# Shaping an antibody against a PMEI domain-containing protein

The target was a PMEI domain-containing protein from Abeliophyllum distichum: MFDNVKADLIGDICSEAHNHVSCNQVLRSVPHSAKADLRDLGQIAIDKATAMAKTTLILVKALGKGQVSSICAEVFGDVIHNLNECPGLLRSSNRLSPNDLSAEASSAMYELVACDDKYEGNEPANVKQAIQTTYDTLSIILAIAARL

The starting antibody Fv, with its heavy (HC) and light (LC) chains each numbered sequentially: VH: QVQLQQSDAELVKPGASVKISCKASGYSTKIYSYHWAKQKPEQGLEWIGYIRLSSGTTKYNEKFKGKATLTADKSSSTAYMQLNSLTSEDSAVYFCKREAIPHWGQGTTLTVSS VL: DIQMTQSPASLSVSVGETVTITCRASENIHWLLAWYQQKQGKSPQLLVYAAKILADGVPSRFSGSGSGTQYSLKINSLQSEDFGSYYCQHVYSSPRTFGGGTRLEIK

The two are predicted to dock like this:
């Protein structure tokens, strides 16, 4: 009976995420994730968010050199910078590191909102989807940080 | 540490325009946005809009489009808000704040006297 | 626009009591919520960001909680310097709407 109670850490995390379907896809698609501990799952989320942010940067740059594309390219550079700080914060034994991890992820989410606001709904569908996917993946990092 | 210093209180007549400044000092390694809020006496806070200092990107609360114009000077780390066509309804304290982790300026009192 | 419903609007309490202030968002704001304290005649000061993270220098008697559409600020063992007004704000989308505020008064 009790052996089954601890089986779904991923399910518990994803119930707090913005998009619980996307969260399950992210956290369950990597080998050995079923046995991953909380910090291992955090690294999976950081890696996926970083990959999506880099992909989005490429998409935004491909729209040309207009003011909106240039601004959003800077935004995604900042998001990638924030994500680069996250692995060290995730694995640190410092009692304040979970708070700092949450701050880096939430700061990255604020930057995405700024970019989306600049497009005012006029961005191509693939760019809008990439922004949303990056946002959803950052919310997984927040959900994990809250449980550290 | 970052400090936000706003320009002095203004007393103006209806129909005029004013420009309120918000100067940041201290060291920062991150690019930040400056947000503005309005607070009438004994009332709550209203969000006006933001400007990203590095790019000049703005976003406005629809209520304040045409009323407020946000600008910035990156070289002096100063954000500005111009308020146009002033009426007594614009009498309030106006605050700037920096994000992503909020830090507030001291506020600028605007009095529009009839 | 996302509306923030903050309650109570005012509260009269004594030093040493525990206070809870709530904010409800009209849609999911994903922990992108800040709490501010404002003393009369002063600017707001950050207490909590990202719903749960205490700002530097804020006493541990303050705590934030919640998720989705419902968030709370709790003040344990209230001190005389805690009287004033409290506001939540979501920072999830434009406009970044504030709650209506809570005036915390000495009984």
């Amino acid at each position: 009976m009790f052996d089954n109670v601890k089986a779904d850490l991923i399910g518990d995390i994803c119930s707090e995420a913005h998009n619980h379907v996307s969260c399950n896809q992210v956290l369950r698609s990597v080998p050995h994730s079923a046995k991953a501990d909380l910090r291992d799952l955090g690294q999976i989320a950081i890696d996926k968010a970083t990959a999506m942010a880099k992909t989005t940067l490429i998409l935004v740059k491909a729209l040309g050199k207009g003011q909106v594309s240039s601004i959003c390219a800077e935004v995604f550079g900042d998001v990638i910078h924030n994500l680069n700080e996250c692995p060290g914060l995730l694995r640190s034994s410092n009692r304040l590191s979970p708070n700092d991890l949450s701050a880096e992820a939430s700061s990255a989410m604020y930057e995405l909102v700024a970019c989306d606001d600049k497009y005012e709904g006029n961005e191509p569908a693939n760019v809008k989807q990439a922004i949303q996917t990056t946002y959803d993946t950052l919310s997984i990092i927040l959900a994990i940080a809250a449980r550290l | 540490q970052v400090q936000l210093q706003q320009s002095d209180a203004e007393l103006v007549k209806p129909g005029a325009s004013v420009k309120i400044s918000c100067k940041a000092s201290g060291y920062s390694t991150k690019i930040y946005s400056y947000h503005w809020a309005k607070q009438k006496p004994e009332q709550g806070l209203e969000w006006i809009g933001y400007i990203r200092l590095s790019s000049g990107t703005t976003k406005y609360n629809e209520k304040f489009k045409g009323k407020a114009t946000l600008t910035a000077d990156k070289s002096s780390s100063t954000a500005y808000m111009q308020l146009n066509s002033l009426t007594s309804e614009d009498s309030a304290v106006y605050f700037c704040k920096r994000e992503a982790i909020p830090h507030w300026g001291q506020g600028t009192t605007l009095t529009v006297s009839s | 626009d996302i509306q923030m419903t903050q309650s109570p609007a005012s509260l009269s309490v004594s030093v040493g009591e525990t206070v809870t202030i709530t904010c409800r968002a009209s849609e999911n704001i994903h922990w992108l919520l800040a709490w501010y304290q404002q003393k009369q005649g002063k600017s707001p000061q950050l207490l909590v960001y990202a719903a749960k993270i205490l700002a530097d220098g804020v006493p541990s008697r303050f705590s934030g909680s919640g998720s989705g559409t419902q968030y709370s600020l709790k003040i344990n063992s209230l001190q005389s310097e805690d009287f004033g007004s409290y506001y939540c704000q979501h920072v999830y989308s434009s406009p970044r709407t504030f709650g209506g505020g809570t005036r915390l008064e000495i009984k």

All structures here were computed, so every effect on binding is a prediction rather than a measurement.

## The binder's loops and the target's helical face

Under HC Lys30Gly + LC Tyr49Asp, the first trial, predicted binding was worse than for the starting design, which served as the reference. HC Lys30 had formed a salt bridge with target Glu104, and LC Tyr49, in the framework, had rested on target Ala103. The variant had no reliable pose. Removing a positive charge and adding a negative one may have suited this acidic surface poorly.

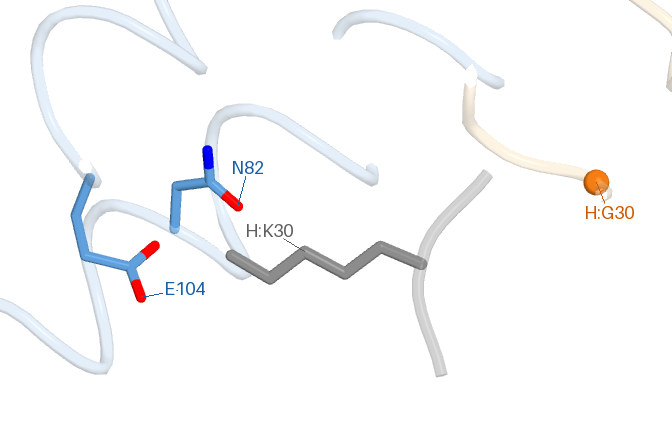
HC Lys30Gly overlaid on the earlier pose near target Asn82 and Glu104, with the old side chain gray, the new orange and target residues blue. The close-ups each come from a single predicted structure, whose polar contacts are dashed; the description keeps to bonds found in a majority of the models.

For HC Tyr50Leu + LC Leu32Tyr, the prediction was weakened binding. HC Tyr50 in CDR-H2 had only grazed target Ala114 and Asp117, while LC Leu32 in CDR-L1 had nestled against target Met109, Tyr110 and Tyr135. Tyrosine may have crowded that hydrophobic patch, but the variant's placement was uncertain, and either edit could have been responsible.

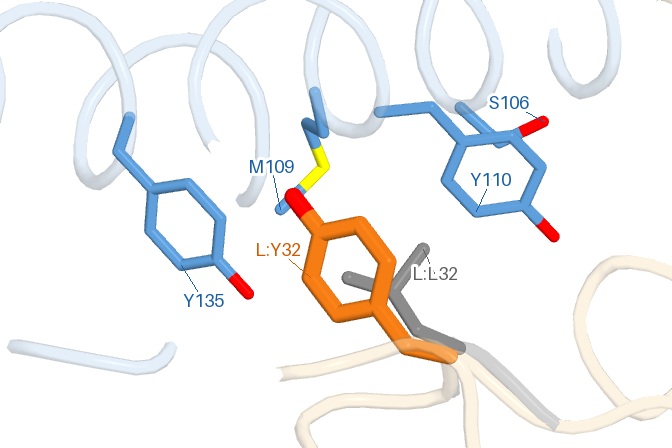
LC Leu32Tyr on the earlier pose, beside target Met109, Tyr110 and Tyr135.

Carrying HC Arg52Lys + LC Ile53Asn, the binder was expected to attach less firmly. HC Arg52 in CDR-H2 had bridged target Asp78 and Glu111, and LC Ile53 in CDR-L2 had leaned on target Ser102. No clear pose emerged. Lysine keeps the charge but lacks arginine's broad guanidinium group, which may have mattered for spanning those acids.

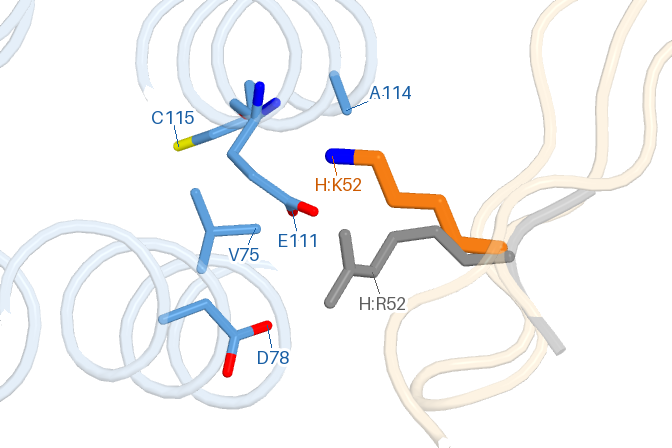
HC Arg52Lys on the earlier pose, near target Asp78 and Glu111.

For the LC Trp31Arg variant, modelled binding deteriorated. The CDR-L1 tryptophan had lain against target Glu16 and Ala17, whereas the arginine could not be placed with confidence. A nearby glutamate was apparently not enough to make a positive charge welcome here.

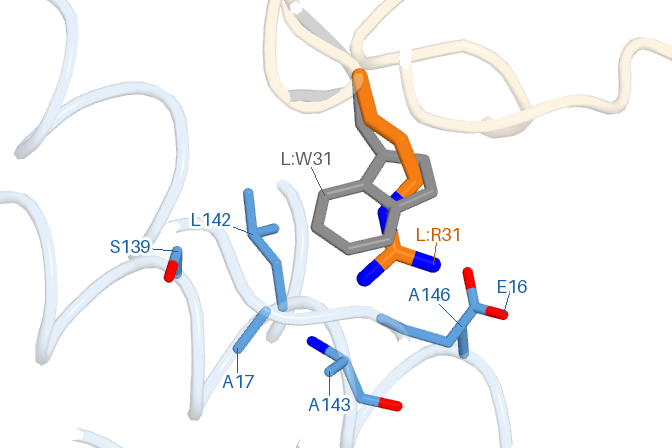
LC Trp31Arg on the earlier pose, near target Glu16, Ala17 and Leu142.

LC Leu32Lys + LC Ser94Asn produced looser predicted binding than the reference, with no dependable pose. The first edit put a charge where leucine had met target Met109, Tyr110 and Tyr135, plausibly a costly place to bury one. The second replaced a CDR-L3 serine that had hydrogen-bonded to target Asp117.

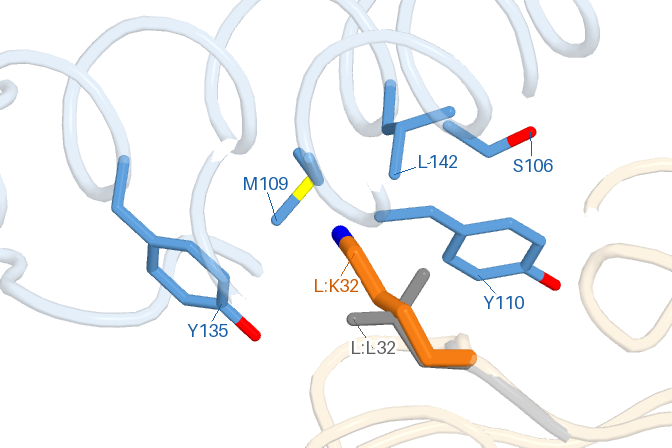
LC Leu32Lys on the earlier pose, among target Met109, Tyr110 and Tyr135.

Under LC Arg96Thr, computed binding was worse. This CDR-L3 arginine had formed a salt bridge with target Asp117. The new pose was unresolved, but a short, neutral threonine cannot supply that charge pairing, which likely explained the decline.

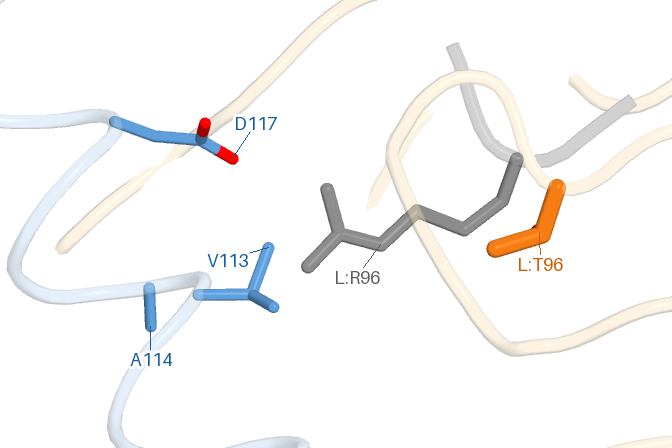
LC Arg96Thr with target Val113, Ala114 and Asp117.

The prediction for HC Ile31Gly + HC Ala100Pro was weakened binding, so the starting design remained the reference. HC Ile31 in CDR-H1 had brushed target Asp78 and Glu111, and HC Ala100 in CDR-H3 had sat against target Ser107. Glycine loosens a backbone and proline restricts it, so either might have reshaped its loop, though there was no trustworthy pose to show it.

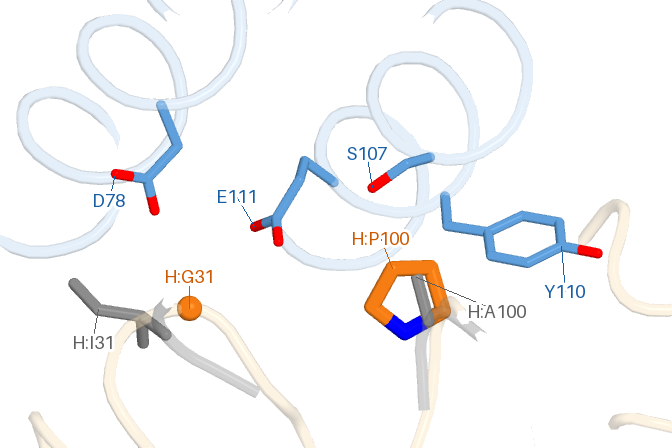
HC Ile31Gly + HC Ala100Pro on the earlier pose, near target Asp78, Ser107, Tyr110 and Glu111.

## Around target Asp78, Tyr135 and Asp117

Carrying HC Tyr32Arg + LC His30Lys, the binder was predicted to attach far more firmly, and it became the reference. HC Tyr32 in CDR-H1 had made no consistent contact. Arginine there formed salt bridges with target Asp78 and Glu111 and a hydrogen bond to target Asn82, placing a long, positive side chain in an acidic patch.

In CDR-L1, LC Lys30 kept the histidine's packing against target His18 and Tyr135. It gave up the hydrogen bond to His18, but gained one to target Gln132 and a backbone hydrogen bond with Tyr135. LC Tyr49 also settled against target Ser106. Both edits plausibly contributed.

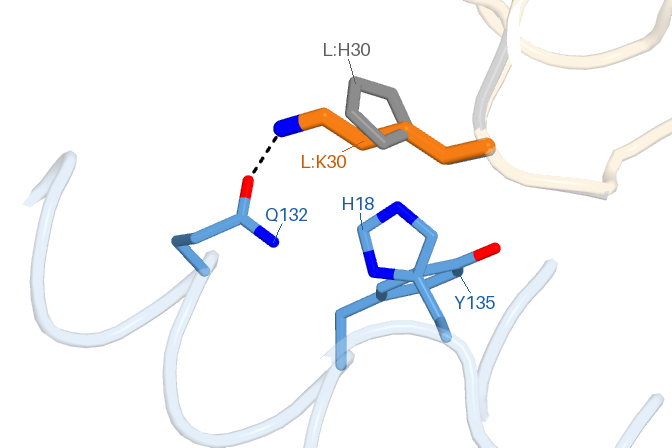
LC His30Lys near target His18, Gln132 and Tyr135, with the old binder laid onto the new pose.

For the LC Leu32Val + LC Ser93Trp variant, predicted binding deteriorated sharply, and no convincing pose remained. Valine may have been too short to fill the leucine's place against target Met109, Tyr110 and Tyr135. Tryptophan may also have been too bulky for a CDR-L3 site where serine had just skimmed target Val113 and Asp117.

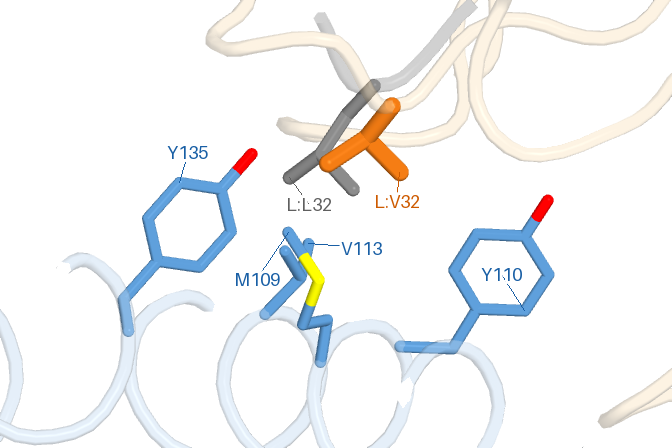
LC Leu32Val with target Met109, Tyr110, Val113 and Tyr135.

LC Arg96Asn gave looser modelled binding than the reference. Asparagine made no lasting contact in place of the salt bridge to target Asp117, and HC Tyr50 lost its hydrogen bond to that same aspartate. The arginine seemed to help organize contacts from both binder chains.

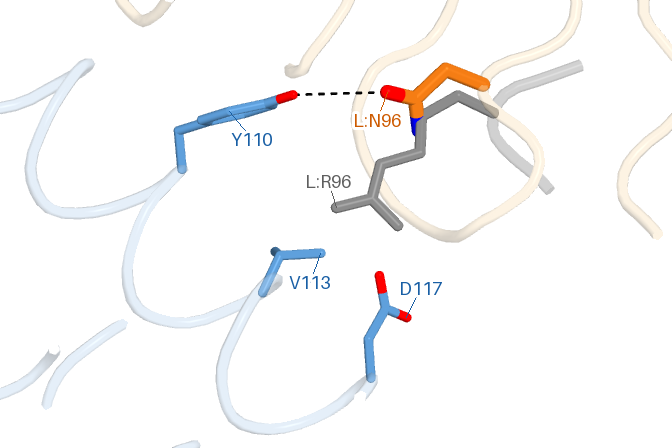
LC Arg96Asn with target Tyr110, Val113 and Asp117.

Under LC Lys52Met + LC Arg96Lys, predicted binding was far worse. LC Lys52 in CDR-L2 had held target Glu16 through a salt bridge and a hydrogen bond to its backbone, whereas methionine hardly reached it. LC Lys96 kept the salt bridge to target Asp117, and LC Ser94 gained a backbone hydrogen bond there. However, HC Tyr50 lost its bond to Asp117, and LC Ile53 came away from target Ser102. Releasing Glu16 was a plausible cause, though the edits were not tested apart.

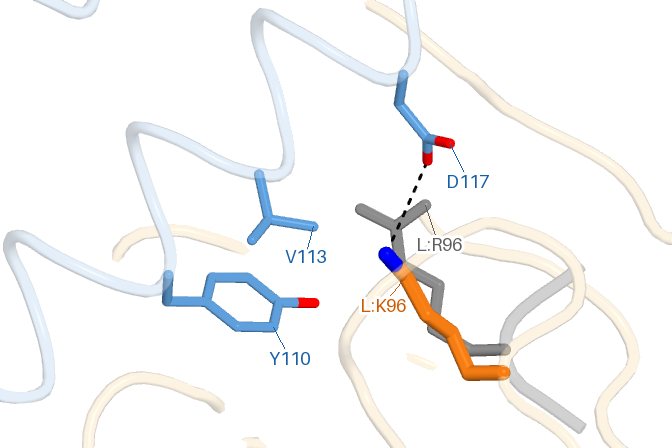
LC Arg96Lys with target Tyr110, Val113 and Asp117.

The reversion HC Arg32Tyr was predicted to weaken binding, so arginine stayed. Tyrosine still lay against target Asp78 and Glu111 and hydrogen-bonded to target Asn82, but the salt bridges were gone. This trial isolated one half of the earlier pair and suggested that the arginine's charge mattered beyond its packing.

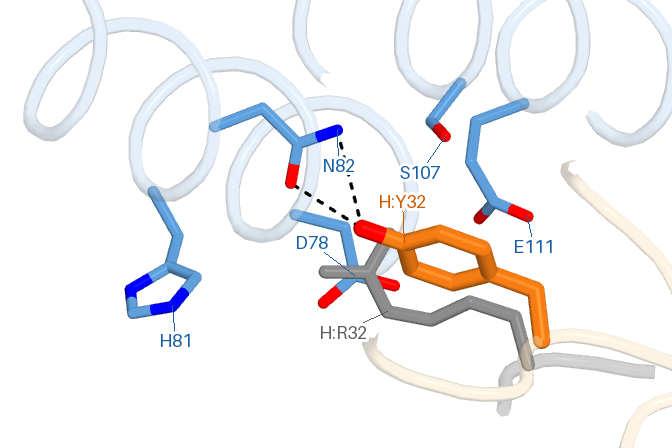
HC Arg32Tyr with target Asp78, Asn82 and Glu111.

## CDR-H2 and the light-chain loops

Carrying HC Thr57Asp, the binder was expected to attach more firmly, and the edit joined the reference. Threonine in CDR-H2 had rested against target Ile71 and Lys118. Aspartate preserved that packing and added a salt bridge to Lys118, the likely source of the gain. Even on a mostly acidic face, this spot favored a negative charge.

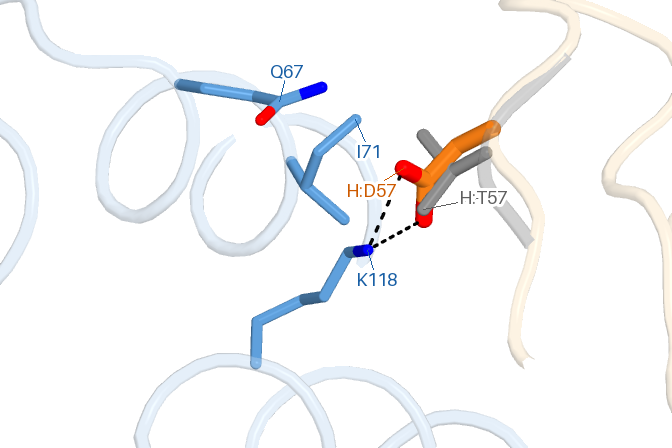
HC Thr57Asp with target Gln67, Ile71 and Lys118.

For the LC Ser93Asn variant, computed binding deteriorated. Serine and asparagine both made only glancing contact with target Val113 and Asp117, so the contacts did not explain the result.

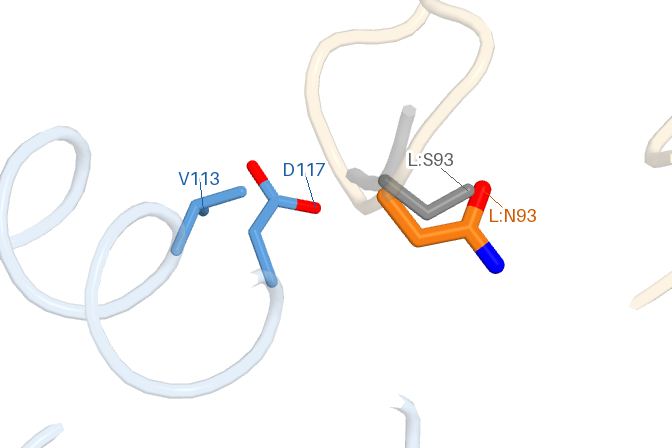
LC Ser93Asn with target Val113 and Asp117.

LC Leu33Phe produced roughly equivalent predicted binding and was not kept. The CDR-L1 leucine had no stable contact with the target, and phenylalanine only brushed target Tyr110, while HC Ala100 lost its packing against that residue. The larger ring seemed to offer little at this position.

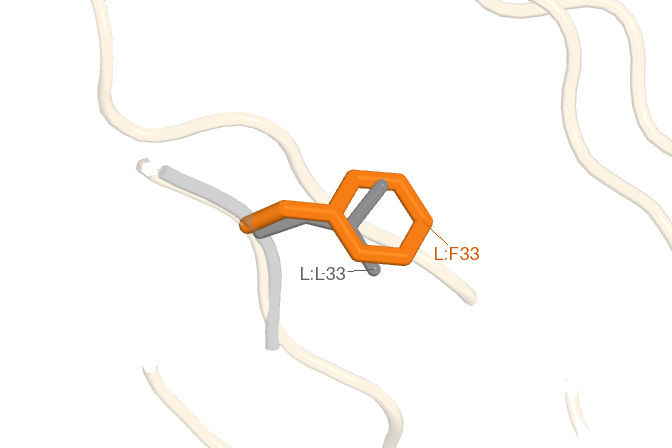
LC Leu33Phe, with no target residue close enough to draw.

Under HC Asp57Tyr + LC Trp31Leu, modelled binding was about the same, and the reference stood. HC Tyr57 still met target Ile71 and Lys118 but lacked the salt bridge. LC Leu31 kept the tryptophan's contact with target His18 and let go of target Glu16 and Ala17.

Elsewhere, HC Arg32 regained a salt bridge to target Glu111 that had lapsed in the reference. A hydrogen bond to target Glu74 passed from HC Ser54 to HC Ser55, and HC Lys59 lost its bond to the backbone of target Asp117. Gains and losses may have cancelled.

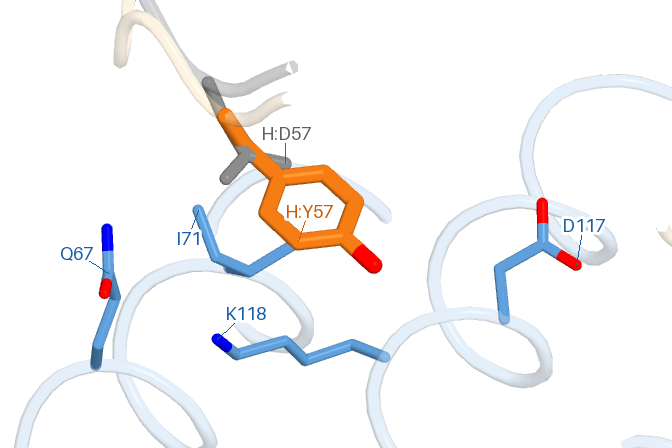
HC Asp57Tyr with target Gln67, Ile71, Asp117 and Lys118.

For LC Trp31Leu + LC Val91Ala, the prediction was improved binding, and both edits were kept. LC Leu31 again packed only against target His18, while LC Ala91 in CDR-L3 touched target Tyr110 as valine had. No new contact explained the gain. Smaller side chains may have let the light chain sit more comfortably, but neither edit was tried alone.

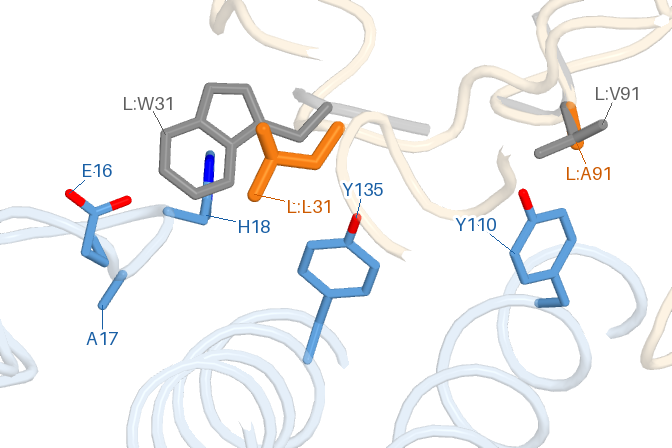
LC Trp31Leu + LC Val91Ala with target Glu16, Ala17, His18, Tyr110 and Tyr135.

## The interface as a whole

The best design combined HC Tyr32Arg + HC Thr57Asp + LC His30Lys + LC Trp31Leu + LC Val91Ala. It was predicted to bind far better than the start, with a confidently modelled interface.

Its sequence: VH: QVQLQQSDAELVKPGASVKISCKASGYSTKIRSYHWAKQKPEQGLEWIGYIRLSSGDTKYNEKFKGKATLTADKSSSTAYMQLNSLTSEDSAVYFCKREAIPHWGQGTTLTVSS VL: DIQMTQSPASLSVSVGETVTITCRASENIKLLLAWYQQKQGKSPQLLVYAAKILADGVPSRFSGSGSGTQYSLKINSLQSEDFGSYYCQHAYSSPRTFGGGTRLEIK

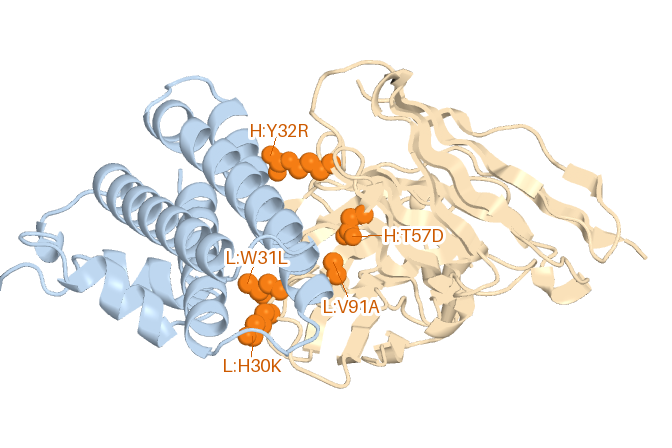
The whole final complex, with the target pale blue, the binder pale orange and side chains that differ from the start as orange spheres.

The predictions favored charges matched to their local partners. Arginines at HC 32 and HC 52 together covered target Glu74, Asp78 and Glu111. LC Arg96 paired with target Asp117, supported by hydrogen bonds from HC Tyr50, HC Lys59 and LC Ser94. LC Lys52 met target Glu16, and HC Asp57 met target Lys118. Single edits gave the most direct evidence for HC Arg32, HC Asp57 and LC Arg96.

Around target His18, Met109, Tyr110 and Tyr135, the predictions favored modest nonpolar side chains, with leucine at LC 31 and LC 32 and alanine at LC 91, alongside a lysine at LC 30 that reached target Gln132. These preferences rested mostly on paired edits.

They argued against short, neutral residues at LC 96, arginine at LC 31 and enlarging LC Ser93. Every variant that replaced LC Leu32 also fared worse, though each carried a second edit. Above all, the predictions favored preserving the salt bridges and adding charge where it could reach an opposite partner without giving up packing.